Editing a minibinder against Pneumocystis jirovecii profilin

The target is profilin from Pneumocystis jirovecii: MSWGDYINKSLLETGKITNAAIASREGTSVWASNDGFSLGLDELKILASGFDDPTQILGSGFYLSGKKYVAIRVEGRSIYGKQGSESVYCVQTGKTIIIACFHKTTQTGEAVKIVETLSDYLISVGF

The starting binder is: SKEEIERLFRILRFIREELDKRFREFKRTGDKKEAVRYLKALHAKLEEVADAALNSDDWELLQLVQNARGAYLNYLREADPEEWKKAIAEYRSR

The two are predicted to dock like this:
């Protein structure tokens, strides 16, 4: 199963996630994303560093595909951000970062569950 | 509501200005204990109102919370790096 299949089947095809990506945990490469969600490596390095030390993202926010998000919560394995009526939930695994954007019409708990389900699966198969 | 948003702006602007004032006083006096005490008290007030502000869709309000949190963490790091390490651990444990 490709990384693109995880993006499509586990995230986008739920109908609840508007943009999604899977990247290396170190923030050095994008393994998959949907068209129109173009992550820069400079953006990814800042996001990845936030899991280790959240000072920069709490004070300056972070960017994904050129959009700025305010970091709302940083909790161990996750970073939750907002940009107006859009939210993003980012979860680290051992080897990956899963990034999922959703509009305010999706309940946050539902989006979190979708992303965490994929995260738990990737962890279980060694990622 | 519009009134609640305006109230949150006033509180957050006050907190933001007080953070700068207390850090300038620390830079002038070198009094670490006083600085940490005031910075933490202001942070506690910030977090009392942050949930309401962060649950709004008001972009400027979200930016103000972000700016105030950043100021607190940066000023705390300058005044007392050990207290800053504790504050970072608290954010990560949430």
């Amino acid at each position: 199963m490709s990384w693109g299949d995880y993006i499509n089947k586990s995230l986008l095809e739920t109908g609840k996630i508007t943009n999604a990506a899977i990247a290396s945990r170190e923030g050095t490469s994008v393994w998959a994303s949907n068209d129109g969600f173009s992550l820069g490596l400079d953006e990814l390095k800042i996001l990845a560093s936030g899991f280790d030390d959240p000072t920069q993202i709490l004070g300056s926010g972070f960017y994904l595909s050129g959009k700025k998000y305010v970091a709302i919560r940083v909790e161990g394995r996750s970073i939750y951000g907002k940009q107006g009526s859009e939210s993003v939930y980012c979860v680290q695994t051992g080897k990956t970062i899963i990034i999922a954007c959703f509009h305010k019409t999706t309940q946050t708990g539902e989006a979190v569950k979708i992303v965490e389900t994929l995260s738990d699966y990737l962890i279980s198969v060694g990622f | 509501s519009k009134e609640e948003i305006e109230r949150l702006f006033r509180i957050l602007r006050f907190i933001r200005e007080e953070l700068d004032k207390r850090f300038r006083e620390f830079k002038r006096t070198g009094d670490k204990k006083e600085a940490v005490r005031y910075l933490k008290a202001l942070h506690a007030k910030l977090e009392e109102v942050a949930d309401a502000a962060l649950n709004s869709d008001d972009w400027e309000l979200l930016q103000l919370v972000q700016n105030a949190r950043g100021a607190y963490l940066n000023y705390l790091r300058e005044a007392d790096p050990e207290e800053w390490k504790k504050a970072i651990a608290e954010y990560r444990s949430r």

All structures and binding effects here are computed estimates that only experiments could confirm.

What does Y91E do in the binder's fourth helix? Computed binding stays about level. Tyr91 rests against target Leu58, whereas glutamate only brushes target Pro54, Val74 and Glu75. The ring's contact seems dispensable here, and the starting design stays.

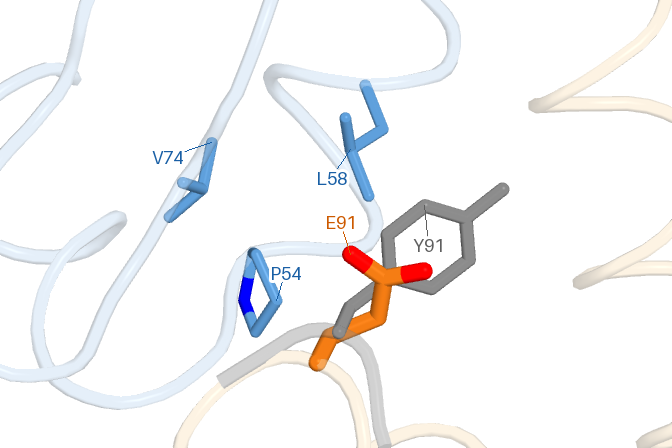
Y91E near target Pro54, Leu58 and Val74, with the old side chain gray, the new one orange and target residues blue. The close-ups each come from a single predicted structure, whose polar contacts are dashed; the text counts only contacts that most of the models share.

What about the opposite charge, Y91R? Again computed binding hardly moves, so Tyr91 remains. Arginine keeps the contact with target Leu58 and adds a backbone hydrogen bond to target Gly76. Elsewhere, binder Trp84 and Arg94 gain contacts while binder Ser56 loses its bond to target Lys82. Position 91 appears to tolerate either charge.

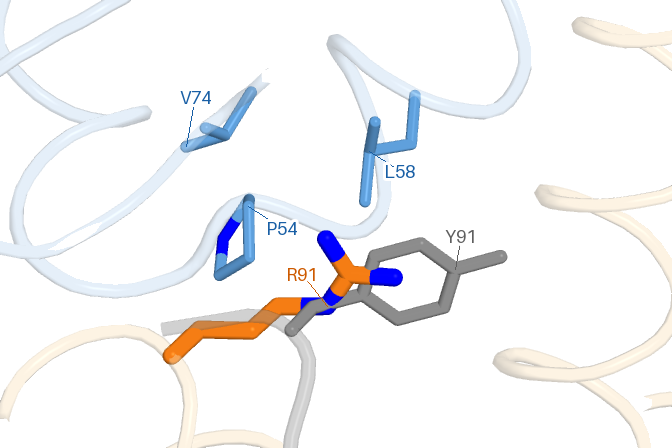
Y91R beside target Pro54, Leu58 and Val74.

How does W84H+R92K fare, with both edits in the fourth helix? Computed binding goes up, making this mutant the best design so far. Trp84 only grazes target Asp53 and Thr55, but the smaller histidine hydrogen-bonds to that threonine. Lys92 gives up arginine's contacts with target Asp52 and Pro54, retaining the backbone bond to Gly76. The new bond may help, though neither edit can be credited alone.

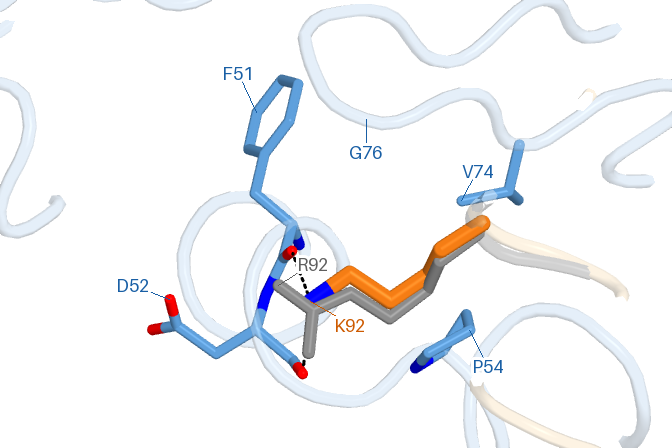
R92K with target Phe51, Asp52, Pro54, Val74 and Gly76.

On that background, what follows from Q66D+R77N in the third helix? Computed binding goes down. Gln66 lies against target Gly59, Ser60 and Val70 and hydrogen-bonds to the backbone of Gly61. The shorter, charged aspartate keeps that bond but trades target Gly59 and Ser60 for Leu58, while Asn77 loses arginine's faint contact with target Thr55. Either edit could be responsible, and both are dropped.

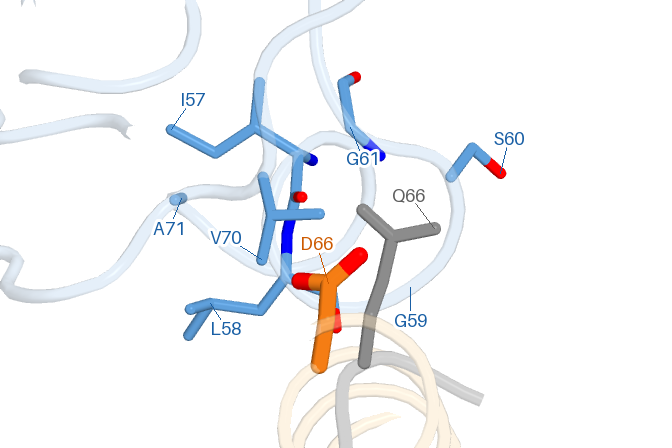
Q66D among target Leu58, Gly59, Ser60, Gly61 and Val70.

And Q66H by itself? It sends computed binding sharply down. The mutant cannot be placed on the target with confidence, so there are no new contacts to compare. Perhaps a rigid ring cannot reproduce the fit of the flexible Gln66.

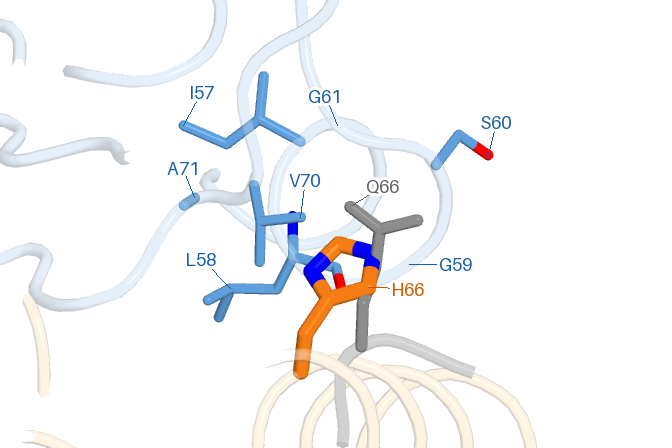
Q66H near target Leu58, Gly59, Ser60, Gly61 and Val70.

What happens with R69Y+Y91Q, spanning the third and fourth helices? The pair brings computed binding down. Arg69 hydrogen-bonds to the backbone of target Ala71 and Ile72, whereas tyrosine merely skims Leu58. Gln91 still meets target Leu58, but binder Leu62 loses contact with target Val70. Given the earlier tolerance at position 91, losing Arg69 is the likelier cause.

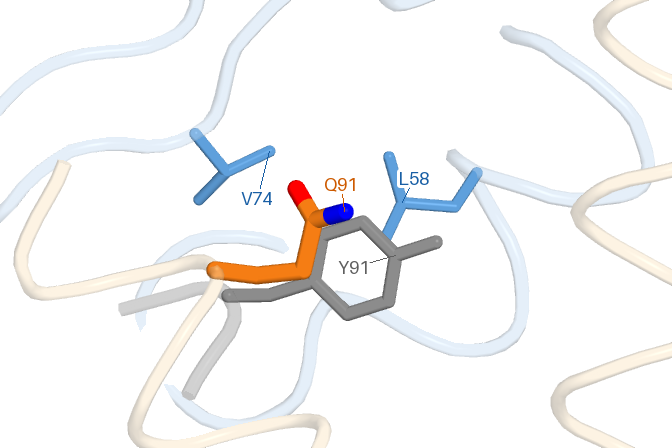
Y91Q beside target Leu58 and Val74.

Where does R69S+K92D lead? Computed binding goes down a long way. Serine loses arginine's bonds to target Ala71 and Ile72, probably for lack of reach. Asp92 preserves the backbone bond to target Gly76 but brings negative charge near target Asp52. Lost bonds and repulsion could both contribute, and this mutant cannot separate them.

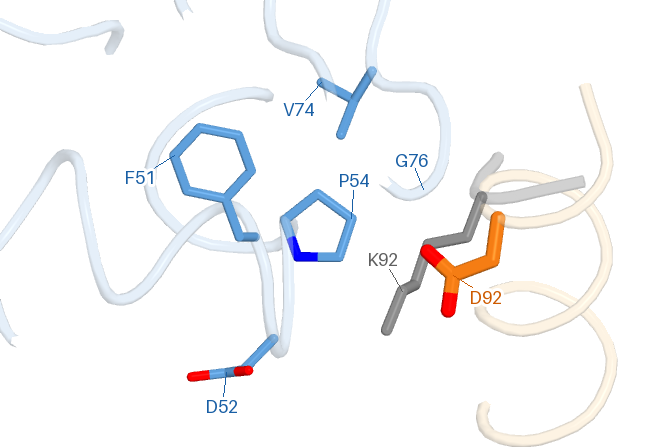
K92D with target Phe51, Asp52, Pro54, Val74 and Gly76.

How does W59F+K92R compare with the best design so far? Its computed binding is down. In the third helix, Trp59 covers target Lys68, Val70 and Gln83, while phenylalanine holds only the last. The restored Arg92 touches target Asp52, and binder Arg94 meets target Glu75. Reduced aromatic coverage is a plausible cause, although reversing the earlier edit at 92 may also matter.

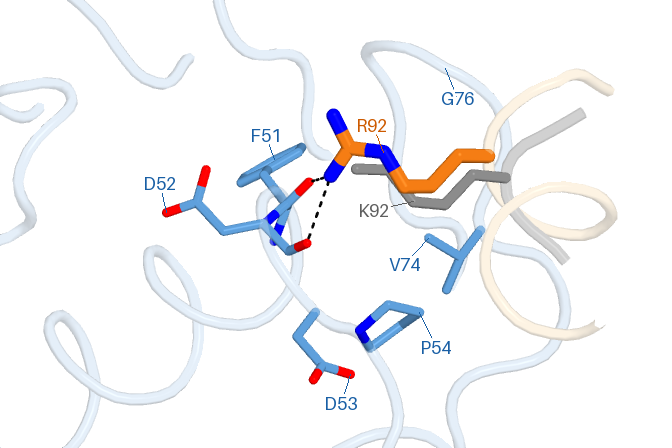
K92R near target Asp52, Asp53, Pro54 and Gly76.

Does lengthening an acidic loop residue with D57E change anything? Computed binding is essentially unchanged, and Asp57 stays. Aspartate forms salt bridges with target Lys82 and Lys104. Glutamate keeps only the latter, while binder Arg94 gains contact with target Glu75. A negative charge near these lysines may matter more than its exact pairing.

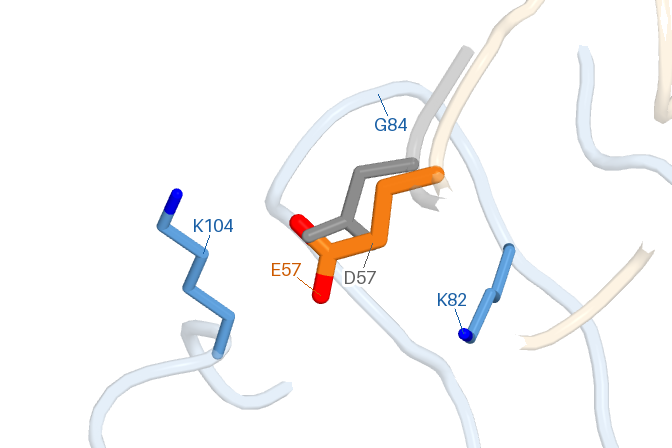
D57E with target Lys82, Gly84 and Lys104.

What is the effect of L73H in the third helix? Computed binding goes up, and the edit is carried forward. Leucine touches target Thr55 and Leu58, but histidine touches only the threonine, whose hydroxyl may suit a polar neighbor. Binder Asp57, Tyr91 and Arg94 gain contacts with target Gly84, Pro54 and Glu75, respectively. Meanwhile, binder His84 and Lys92 lose their hydrogen bonds and Ile88 leaves target Pro54, so no single contact explains the gain.

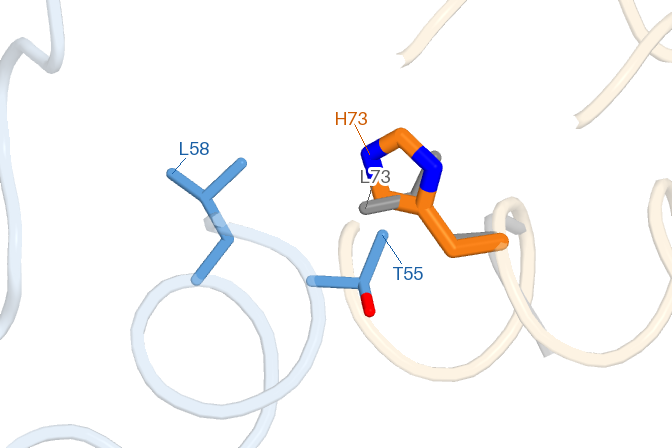
L73H beside target Thr55 and Leu58.

What does Q63E do in the same helix? It takes computed binding down. Both glutamine and glutamate sit at the fringe of target Lys68 and Val70, and the added charge makes no salt bridge. Binder Trp59 loses contact with target Lys68, as does binder Asp57 with target Gly84, which suggests an indirect cost.

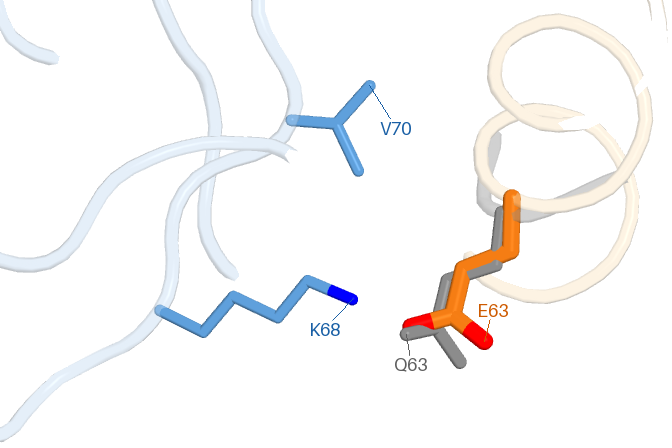
Q63E near target Lys68 and Val70.

How does the third helix respond to the isomer swap L62I? Computed binding goes steeply down. Leucine contacts target Val70 and Lys82, and isoleucine contacts Val70 and Ile72. Despite gains along the fourth helix, binder Asp57 parts from target Gly84 and Lys104, and binder Trp59 from target Lys68. Isoleucine branches close to the backbone, which may strain the helix and unsettle these neighbors.

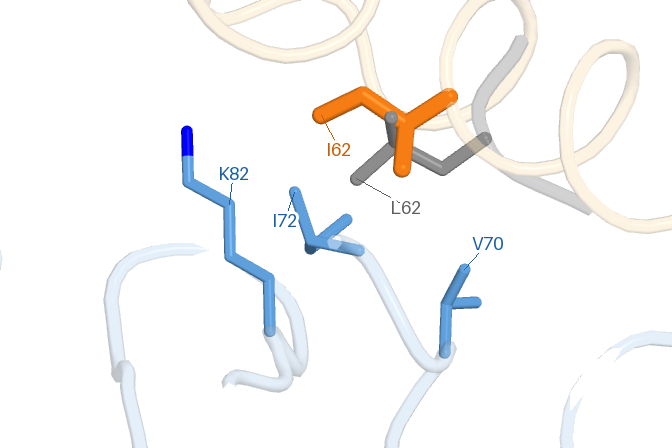
L62I with target Val70, Ile72 and Lys82.

What comes of L54A at the end of the second helix? Computed binding moves up, and this mutant becomes the best design so far. Leu54 leans on target Ile72 and makes a backbone hydrogen bond to target Lys82, while alanine only grazes those residues and Tyr80. The lost contacts do not explain the gain, though less bulk might let nearby side chains settle better.

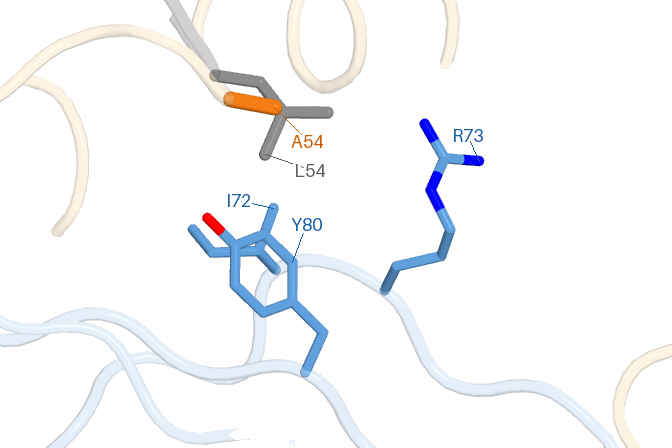
L54A beside target Ile72, Arg73 and Tyr80.

What if the fourth helix carries I88F? Computed binding goes far down. Ile88 now touches target Asp53, and phenylalanine extends this to Asp52 and Pro54, while binder Lys92 loses its contact with target Asp52. A large nonpolar ring may crowd this acidic patch or shield its charges from water.

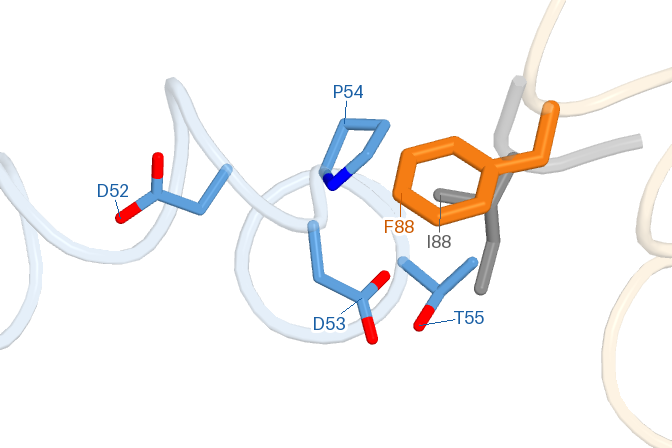
I88F among target Asp52, Asp53, Pro54 and Thr55.

How does L62V fare? Computed binding is down by a wide margin. Leu62 now reaches target Val70, Ile72 and Lys82, but valine reaches only the first. Binder Ser56 loses its bond to target Lys82 and binder Trp59 leaves target Lys68, although binder Ala54 and His84 gain contacts. Valine shares isoleucine's early branch, strengthening the inference that this shape fits poorly.

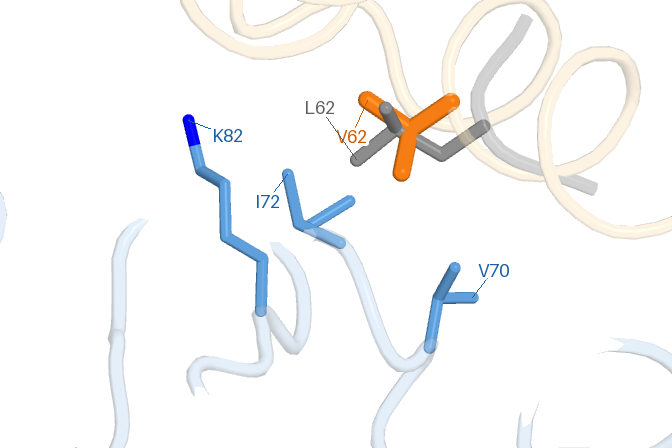
L62V with target Val70, Ile72 and Lys82.

What does N55V do in the loop after the second helix? Computed binding holds roughly steady, and Asn55 is retained. Either side chain has only glancing contact with target Lys82, which may explain the tolerance. Binder Ala54 gains a backbone bond to that lysine, while binder Tyr91 slips off target Val74.

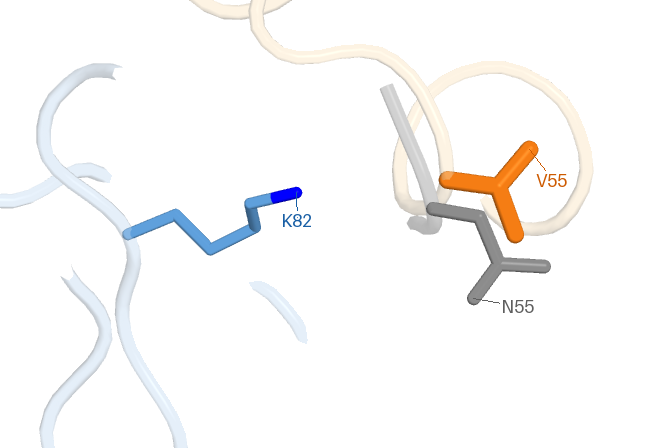
N55V beside target Lys82.

And an aromatic ring in the third helix, L62F? Computed binding goes down. Phenylalanine touches target Val70, Ile72 and Lys82 just as leucine does, though binder Tyr91 loses target Val74. The local contacts offer little explanation, but the ring may be too bulky for a site that suits leucine.

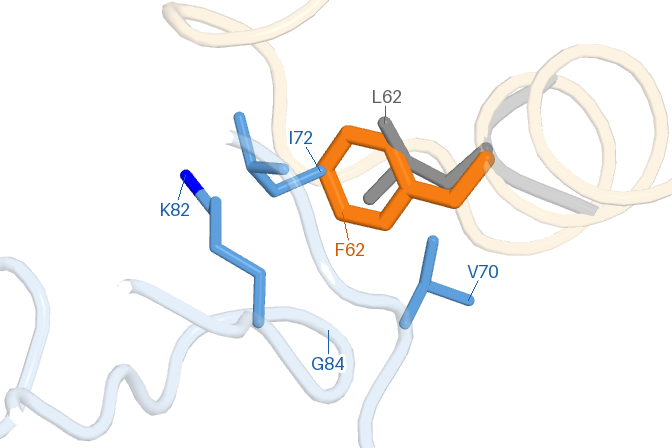
L62F with target Val70, Ile72, Lys82 and Gly84.

What results from A54G+I88P, in the second and fourth helices? Computed binding goes down heavily. Gly54 makes a backbone bond to target Lys82, but Pro88 scarcely reaches target Asp53, where isoleucine rests. Binder Tyr91 loses its bond to target Gly76, and binder Arg94 leaves target Glu75. Glycine and proline both tend to destabilize helices, so either may contribute.

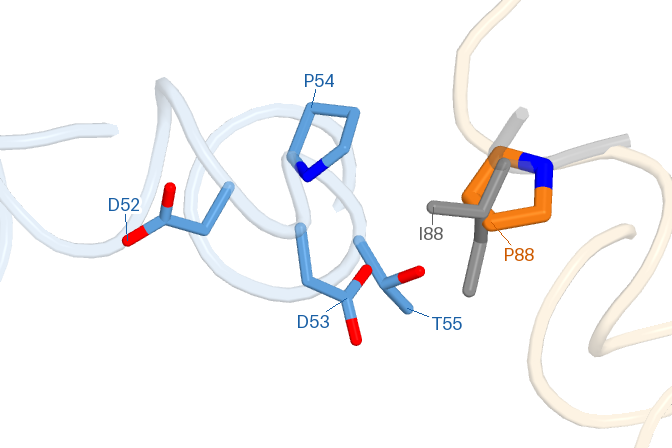
I88P near target Asp52, Asp53, Pro54 and Thr55.

The best design overall carries L54A+L73H+W84H+R92K. Its computed binding is far above that of the start, and its interface is predicted with confidence. Its sequence is: SKEEIERLFRILRFIREELDKRFREFKRTGDKKEAVRYLKALHAKLEEVADAAANSDDWELLQLVQNARGAYHNYLREADPEEHKKAIAEYKSR

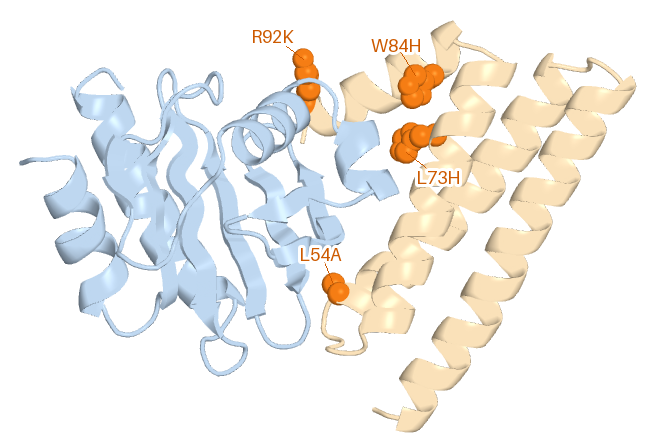
The final complex, with the target pale blue, the binder pale orange and side chains that differ from the start as orange spheres.

The predictions favor a binder whose third helix covers the target strand around Val70 and Ile72. Leucine at binder position 62 has the clearest support, outperforming isoleucine, valine and phenylalanine. Binder Gln66 supplies a flexible amide for the backbone of target Gly61. Paired edits also suggest keeping a broad ring at binder Trp59 and a long hydrogen-bond donor at Arg69.

Around this core, the modelled interface pairs binder Asp57 with target Lys82 and Lys104, and binder Asp51 with target Arg73. On the binder, the predictions prefer a small alanine at 54, histidine at 73, and His84 together with Lys92, while positions 55 and 91 tolerate the single edits tried. They disfavor glutamate at 63, histidine at 66, a bulky ring at 88, and the combination of glycine at 54 with proline at 88.